The target was a hemerythrin-like domain-containing protein from Sphingomonas.

Target sequence: MGLNDMVDYETLMLEHDALTVLATRLIDMVVPDDGMDIGPTRLTAAIAARDALSGALMQHLHTEDSTIYPKLIGGNDASAAAAARQVVAEFKDLIGDWMAYMADWPITRIEAEWPVFRSATMELMRRLNGRVRRENELLYPLALAAAHITLRATPEC

Starting minibinder sequence: RRKPRAEMSDDELLKMFFEEAFEFTRRMRRLLRRLLFLLRRRERRGGRGSEEDEEEIEALYEALIRM

Backbone model:
């Protein structure tokens, strides 16, 4: 684990910040409004927020799944590898379910079935938060600990 | 004063969880950025930096691991 790996984790953490902002914005757009029509302005804003999140999310998950997860699973630190396998297994369906959700919810259906759209959106937001928290609180610390151990193992070169 | 969690709606709880994740990531990223700055400085100096820098590097690793 070298300096480039740590730059990758810093970049991924920056992406988590961006995903959190985009997710919170989407949640705000789909909150129930008892006494007000959804309206074309809110419908448009919700779709824009969802589309922005989708682009950032798919890029982020692709980066993680193609770079850090294979490195940790194939690496020499057993705790980091086990944590990586656990997170992959726990969230294995997230990308596919997100893609299905995007395909299932064109504007005409969103307008016609707003409460169902809200429920589907909120469920995916819970799953996204779950993955972000598992990465922040379990995976990334173990990966950084593995980097620290590697640095100590070769200090006098 | 923020509501007790038992009184929060599902929407409020989820937004709070994202806010907590955001705050966690910001703290960790701040530590990591400082660590990377010091490690790059050490590399430019041909290896080990000043005693002060080496002490800070170890403290930052410990802080990151403890989060």
């Amino acid at each position: 684990m070298g300096l480039n790996d740590m730059v990758d984790y810093e970049t991924l953490m920056l992406e988590h910040d961006a995903l959190t902002v985009l997710a919170t914005r989407l949640i705000d757009m789909v909150v129930p409004d008892d006494g007000m029509d959804i309206g074309p302005t809110r419908l448009t804003a919700a779709i824009a927020a969802r589309d922005a999140l989708s682009g950032a999310l798919m890029q982020h998950l692709h980066t993680e799944d193609s770079t850090i997860y294979p490195k940790l699973i194939g690496g020499n630190d057993a705790s980091a590898a086990a944590a990586a396998r656990q997170v992959v297994a726990e969230f294995k369906d997230l990308i596919g379910d997100w893609m299905a959700y995007m395909a299932d919810w064109p504007i005409t259906r969103i307008e016609a079935e707003w409460p169902v759209f809200r429920s589907a959106t909120m469920e995916l937001m819970r799953r996204l938060n779950g993955r972000v928290r598992r990465e922040n609180e379990l995976l990334y610390p173990l990966a950084l600990a593995a980097a620290h151990i590697t640095l100590r193992a070769t200090p006098e070169c | 004063r923020r509501k007790p969690r038992a009184e929060m709606s599902d929407d409020e709880l989820l937004k709070m969880f994202f806010e907590e994740a955001f705050e966690f990531t910001r703290r960790m990223r701040r530590l990591l950025r400082r660590l990377l700055f010091l490690l790059r400085r050490r590399e430019r100096r041909g290896g080990r930096g000043s005693e002060e820098d080496e002490e800070e590097i170890e403290a930052l690793y410990e802080a990151l691991i403890r989060m």

All structures and binding effects here were computed rather than measured, and they may be mistaken.

The first round evaluated L39E, and the result was a tighter predicted binder than the starting design. Both leucine and glutamate lay against the target's Leu3, so the local contacts did not explain the gain. Farther along the binder's first helix, Thr25 switched its hydrogen bond from target Asn136 to Asp17. This variant became the reference, the design on which further replacements were made and judged.

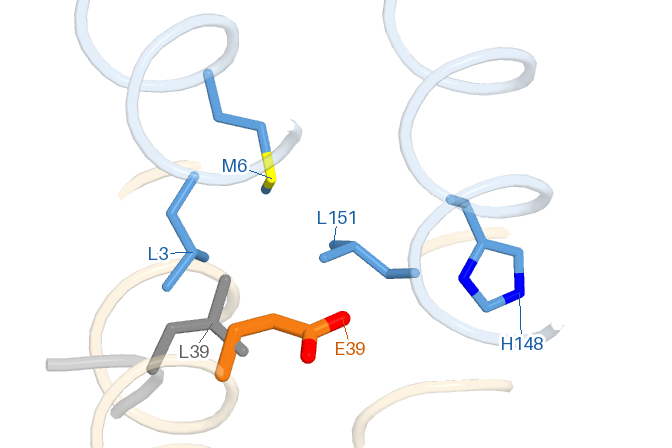
L39E, with the old side chain in gray, the new one in orange and target residues Leu3, Met6, His148 and Leu151 in blue. Throughout, dashed lines are the polar contacts of just the one model drawn; the discussion ignores those that don't recur across predictions.

The variant with T25I and E58Y lost a great deal of predicted affinity and was discarded. Isoleucine touched the target's Met13, His16, Asp17 and Asn136, but could not keep threonine's hydrogen bond to Asp17. On the binder's second helix, Tyr58 gave up a hydrogen bond to target His148 and a salt bridge to Arg152. Losing polar partners at either site may have been costly.

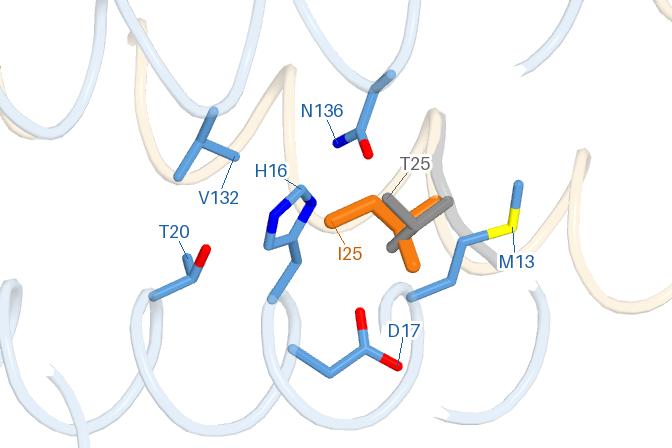
T25I among target residues Met13, His16, Asp17 and Asn136.

On the next prediction, A21T with F22R made binding stronger. Midway along the first helix, alanine had hardly reached the target, whereas threonine met its Thr20, Val132 and Arg133 and hydrogen-bonded to Asn129. Arginine kept phenylalanine's contacts with target Asp17 and Thr20, reached Val21 and added a salt bridge to Asp17. Both plausibly suited this partly polar surface, and both joined L39E in the reference.

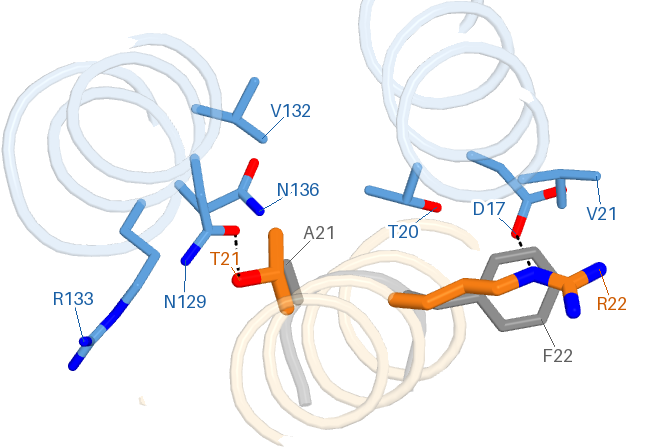
A21T and F22R with target residues including Asp17, Thr20, Asn129 and Val132.

R22F with L36Q appeared to impair modelled binding, so the reference stood. Phenylalanine touched the same target residues as arginine, without the salt bridge to Asp17. Glutamine traded leucine's contacts with target Met6, Val7 and Glu10 for a hydrogen bond to Asp8. The cause could have been the missing charge pair, the reduced packing or both.

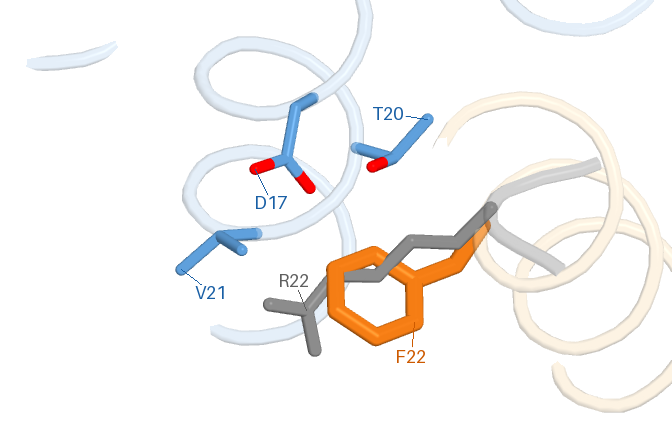
R22F beside target Asp17, Thr20 and Val21.

Next came R22H with L32A, which gave a looser predicted binder than the reference. Histidine hydrogen-bonded to the target's Asp17 and Thr20 in place of the salt bridge. Binder Leu32 had nestled among target Met6, Tyr9, Glu10 and Leu144, while alanine reached only Tyr9, probably leaving that largely hydrophobic patch underfilled. Neither replacement was kept.

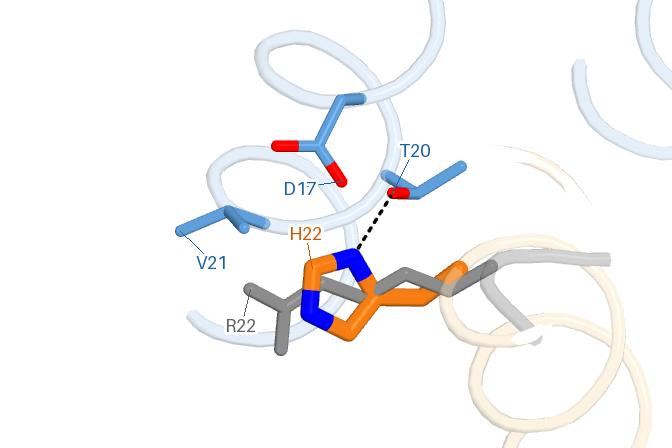
R22H beside target Asp17, Thr20 and Val21.

The D11P variant kept about the same predicted affinity and was not adopted. Near the start of the binder's first helix, proline lost aspartate's salt bridge to target Arg118, stayed against Met122 and picked up Val31. The new nonpolar contact may have offset the loss, and proline is often tolerated in a helix's first turn.

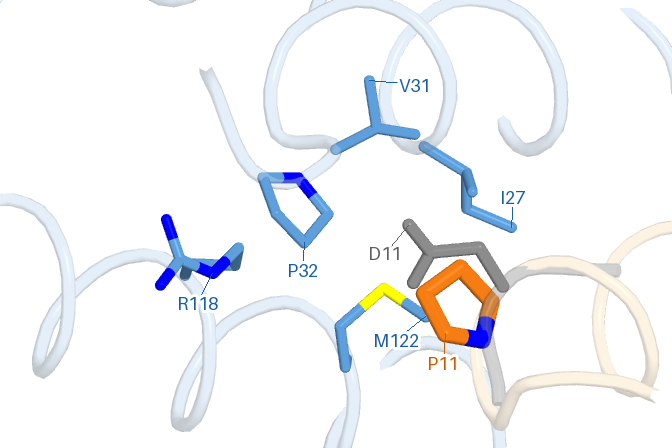
D11P near target Val31, Arg118 and Met122.

According to the prediction, L36K with G46L made binding essentially no different. Lysine exchanged leucine's packing against target Met6, Val7 and Glu10 for salt bridges to Asp8 and Glu10, perhaps an even trade. In the binder's loop, Gly46 had only grazed target Glu156, and leucine found no lasting partner. The reference was unchanged.

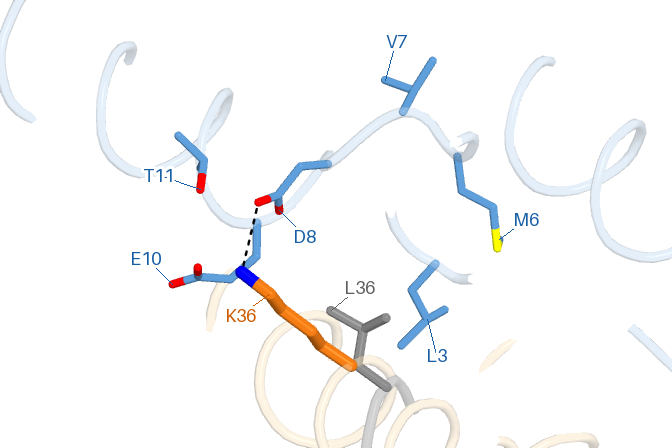
L36K near target Met6, Val7, Asp8 and Glu10.

A6S appeared to have no real effect on computed binding and was left out. This binder loop position made no stable contact with the target as either alanine or serine, which fitted the neutral result.

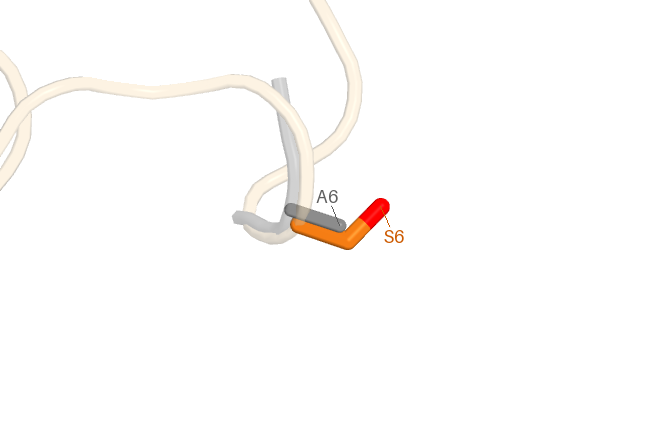
A6S, with no target residue close enough to be drawn.

The following round tested R29H with L32F, and the binder was predicted to hold the target more tightly. Histidine replaced arginine's salt bridge to target Glu10 with a hydrogen bond and close packing, while staying against Met13 and Leu14. Phenylalanine retained leucine's target neighbors Met6, Tyr9, Glu10 and Leu144 and added Met13. The larger ring may have filled this patch better, though its contribution could not be separated from histidine's. Both replacements entered the reference.

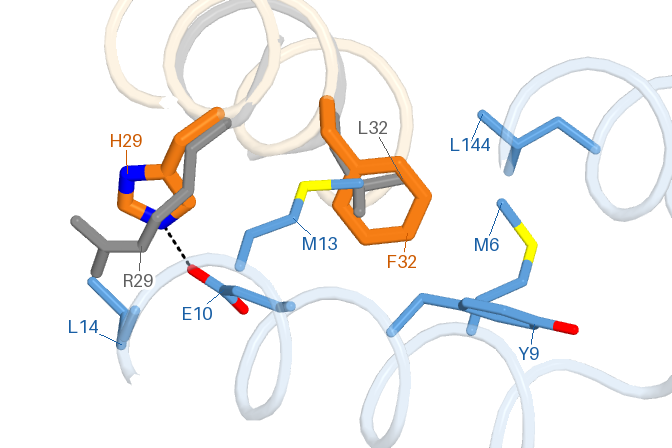
L32F and R29H with target Met6, Tyr9, Glu10, Met13, Leu14 and Leu144.

The variant carrying R42Y and Y61M lost predicted affinity and was set aside. Binder Tyr42 stayed against target Arg152 while removing a close pairing of positive charges. On the second helix, Met61 kept tyrosine's contact with target His148 and added Leu144 and Ala145. Both changes looked reasonable, and although binder Leu64 lost touch with target Leu144, the contacts offered no clear explanation.

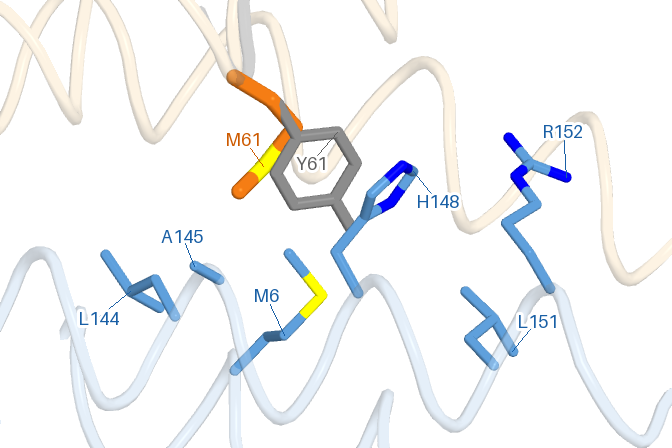
Y61M near target Leu144, Ala145 and His148.

As modelled, F17L left binding about where it was. Phenylalanine at this first-helix position had only brushed the target's Asn129, and leucine was similarly loose against Asn129 and Arg133. There was probably little to gain or lose, and the reference kept Phe17.

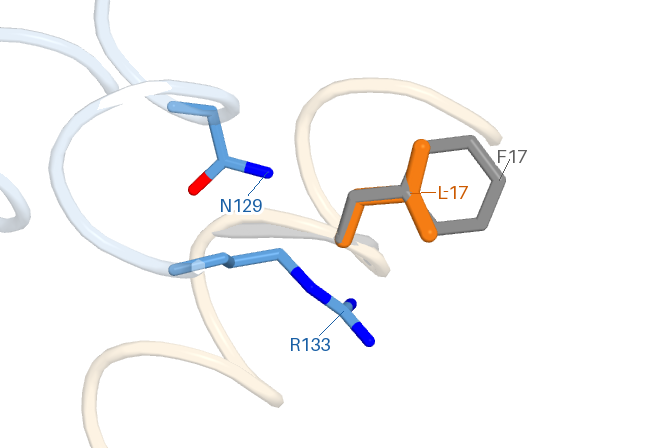
F17L beside target Asn129 and Arg133.

Y61F with L64Q appeared to weaken predicted binding, and neither was retained. On the binder's second helix, Phe61 touched target Leu144 and Ala145 as well as His148. Binder Leu64 had rested against target Leu144, whereas glutamine met Pro141 and hydrogen-bonded to its backbone. Losing the leucine contact may have mattered, as may losing the hydrogen bond from binder Glu58 to target His148.

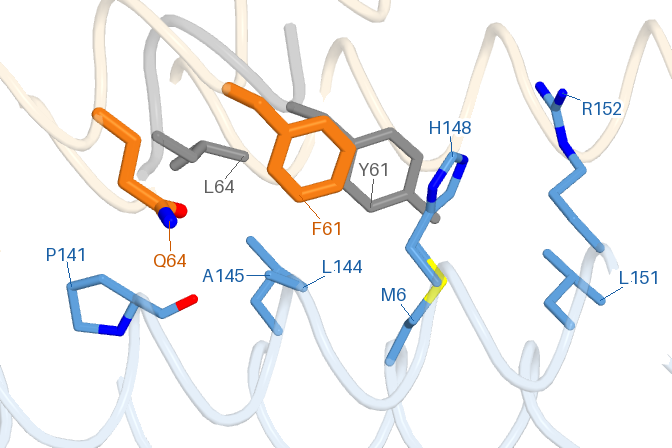
Y61F and L64Q near target Pro141, Leu144, Ala145 and His148.

When R22S and F32R were evaluated together, the result was a far looser predicted binder, which was rejected. It could not be placed reliably on the target, so there were no new contacts to read. Serine presumably forfeited the salt bridge to target Asp17, while arginine brought a charge to the position that had faced target Met6, Tyr9, Met13 and Leu144.

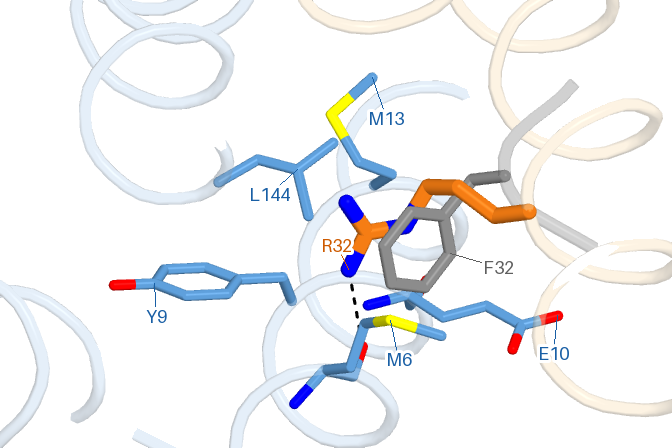
F32R with target Met6, Tyr9, Glu10, Met13 and Leu144.

The R26S variant lost affinity in the prediction, so the reference kept Arg26. This first-helix arginine had made only glancing contact with target Asp17, and serine made no persistent contact at all. So small a change did not readily explain the loss, although longer-range attraction to the acidic target residue might have contributed.

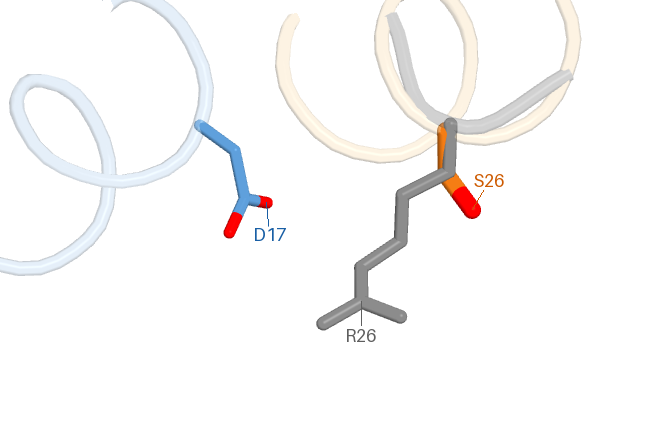
R26S near target Asp17.

By the next prediction, L14V with L35I made little difference to binding. Valine lost leucine's contact with target Ile27 but held on to Met122, Met125 and Arg126. Farther along the same binder helix, isoleucine only skimmed target Met6, where leucine had sat snugly. These conservative hydrophobic replacements seemed tolerable but were not carried forward.

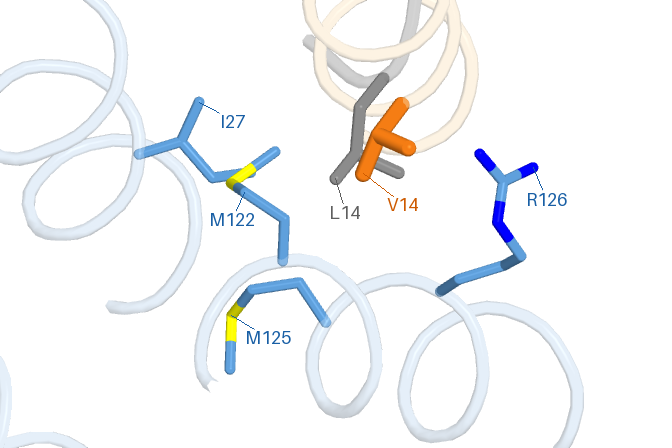
L14V among target Ile27, Met122, Met125 and Arg126.

M28K with H29W appeared to impair modelled binding severely, and the pair was dropped. Lysine stayed against target Met13 and hydrogen-bonded to the backbone of Asn136, but lost methionine's contact with Tyr140. Tryptophan kept target Met13 and Leu14 as neighbors while losing histidine's hydrogen bond to Glu10. A charge in a fairly nonpolar spot and a missing polar partner were both plausible causes.

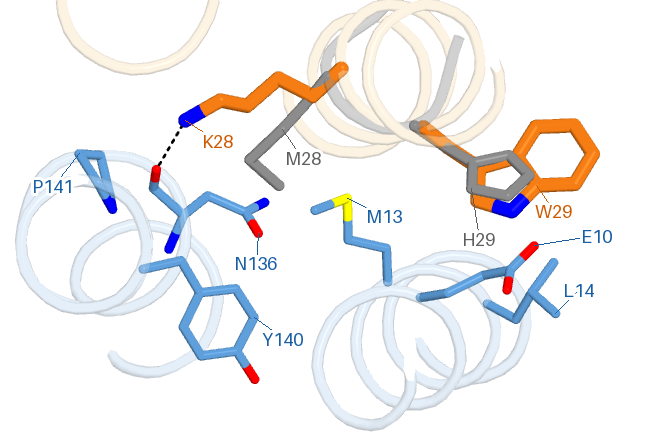
H29W and M28K near target Glu10, Met13, Leu14, Asn136 and Tyr140.

Another round examined T21A with R22F, and the binder was expected to be much weaker than the reference. Restoring these starting residues removed threonine's close packing and hydrogen bond to target Asn129, along with arginine's salt bridge to target Asp17. This supported the earlier gain from the pair without separating their contributions. The reference kept Thr21 and Arg22.

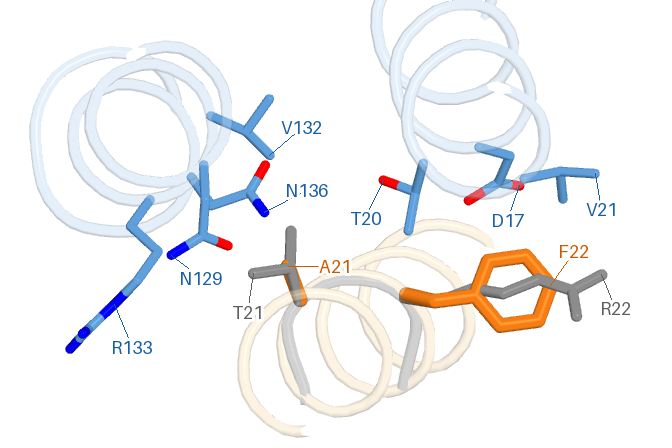
R22F and T21A with target residues including Asp17, Thr20, Asn129 and Val132.

The variant with R22P and E43L suffered a large loss of predicted affinity and was not kept. Proline still touched target Asp17, but lost the salt bridge and the contacts with Thr20 and Val21. Binder position 43 lay against target Leu3 as either glutamate or leucine. Proline lacks a backbone hydrogen-bond donor and may have strained the middle of the helix, where binder Thr21 also lost its hydrogen bond to target Asn129.

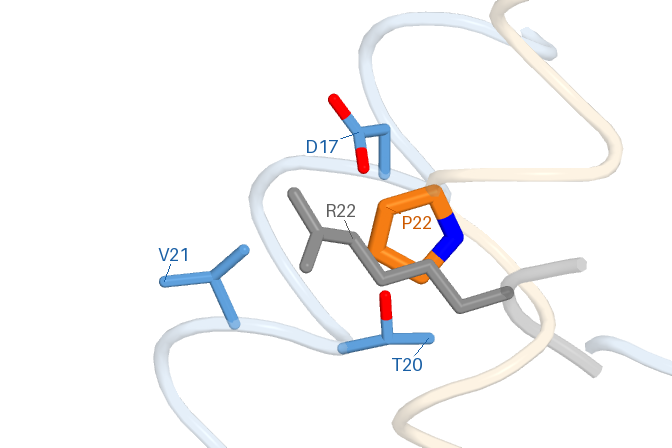
R22P beside target Asp17, Thr20 and Val21.

On the prediction for R33Y with E39P, binding became much weaker, and the reference stood. Binder position 33 scarcely reached target Glu10 before or after. In the reference, binder Glu39 now formed a salt bridge to target Arg152, whereas proline had no stable partner. The lost charge pair and a disturbed helix were both possible reasons.

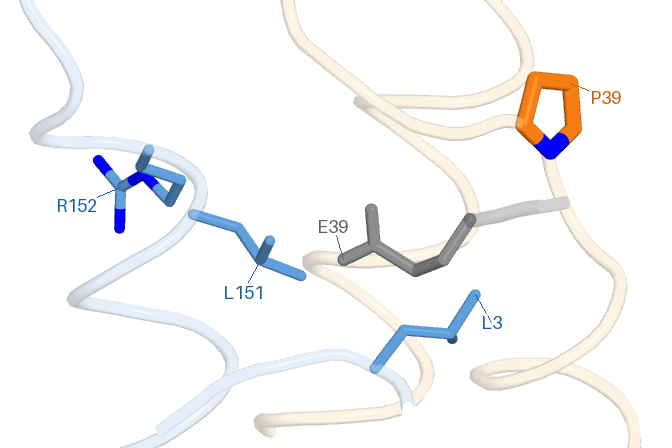
E39P near target Leu3, Leu151 and Arg152.

The best design overall combined A21T, F22R, R29H, L32F and L39E. It was predicted to bind far better than the starting design, with a confidently modelled interface.

Final sequence: RRKPRAEMSDDELLKMFFEETREFTRRMHRLFRRLLFLERRRERRGGRGSEEDEEEIEALYEALIRM

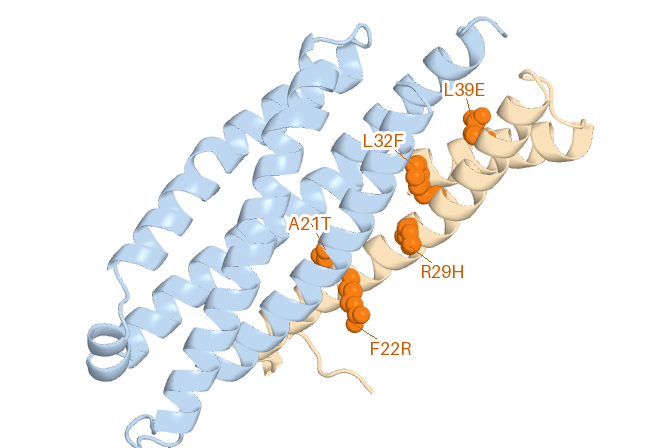
The final complex, with the target in pale blue, the binder in pale orange and the side chains that differ from the start as orange spheres.

For this target, the predictions favored a long binder helix with hydrophobic groups on either side of a polar middle. Toward one end, binder Leu14 and Phe18 covered target Ile27 and Met125, though Phe18 was never varied. Toward the other, they favored nonpolar Met28 against target Met13 and Tyr140, and a large hydrophobic residue such as Phe32 against target Met6, Tyr9 and Leu144.

Between those groups, the preferred binder had a small hydrogen-bonding side chain at 21 for target Asn129, arginine at 22 for target Asp17, threonine at 25, arginine at 26, and histidine at 29 for target Glu10. Acidic binder residues at 39 and 58 complemented target Arg152 and His148, while the binder's Tyr61 and Leu64 added packing from the second helix. Many of these preferences came from paired replacements, so individual credit remained uncertain.

The predictions tolerated the changes tried at binder positions 6, 11, 14, 17, 35 and 46. They disfavored designs that put proline well inside the main helix, introduced charge at 28 or 32, shrank the side chain at 32, or took away the binder's polar partners for target Asp17.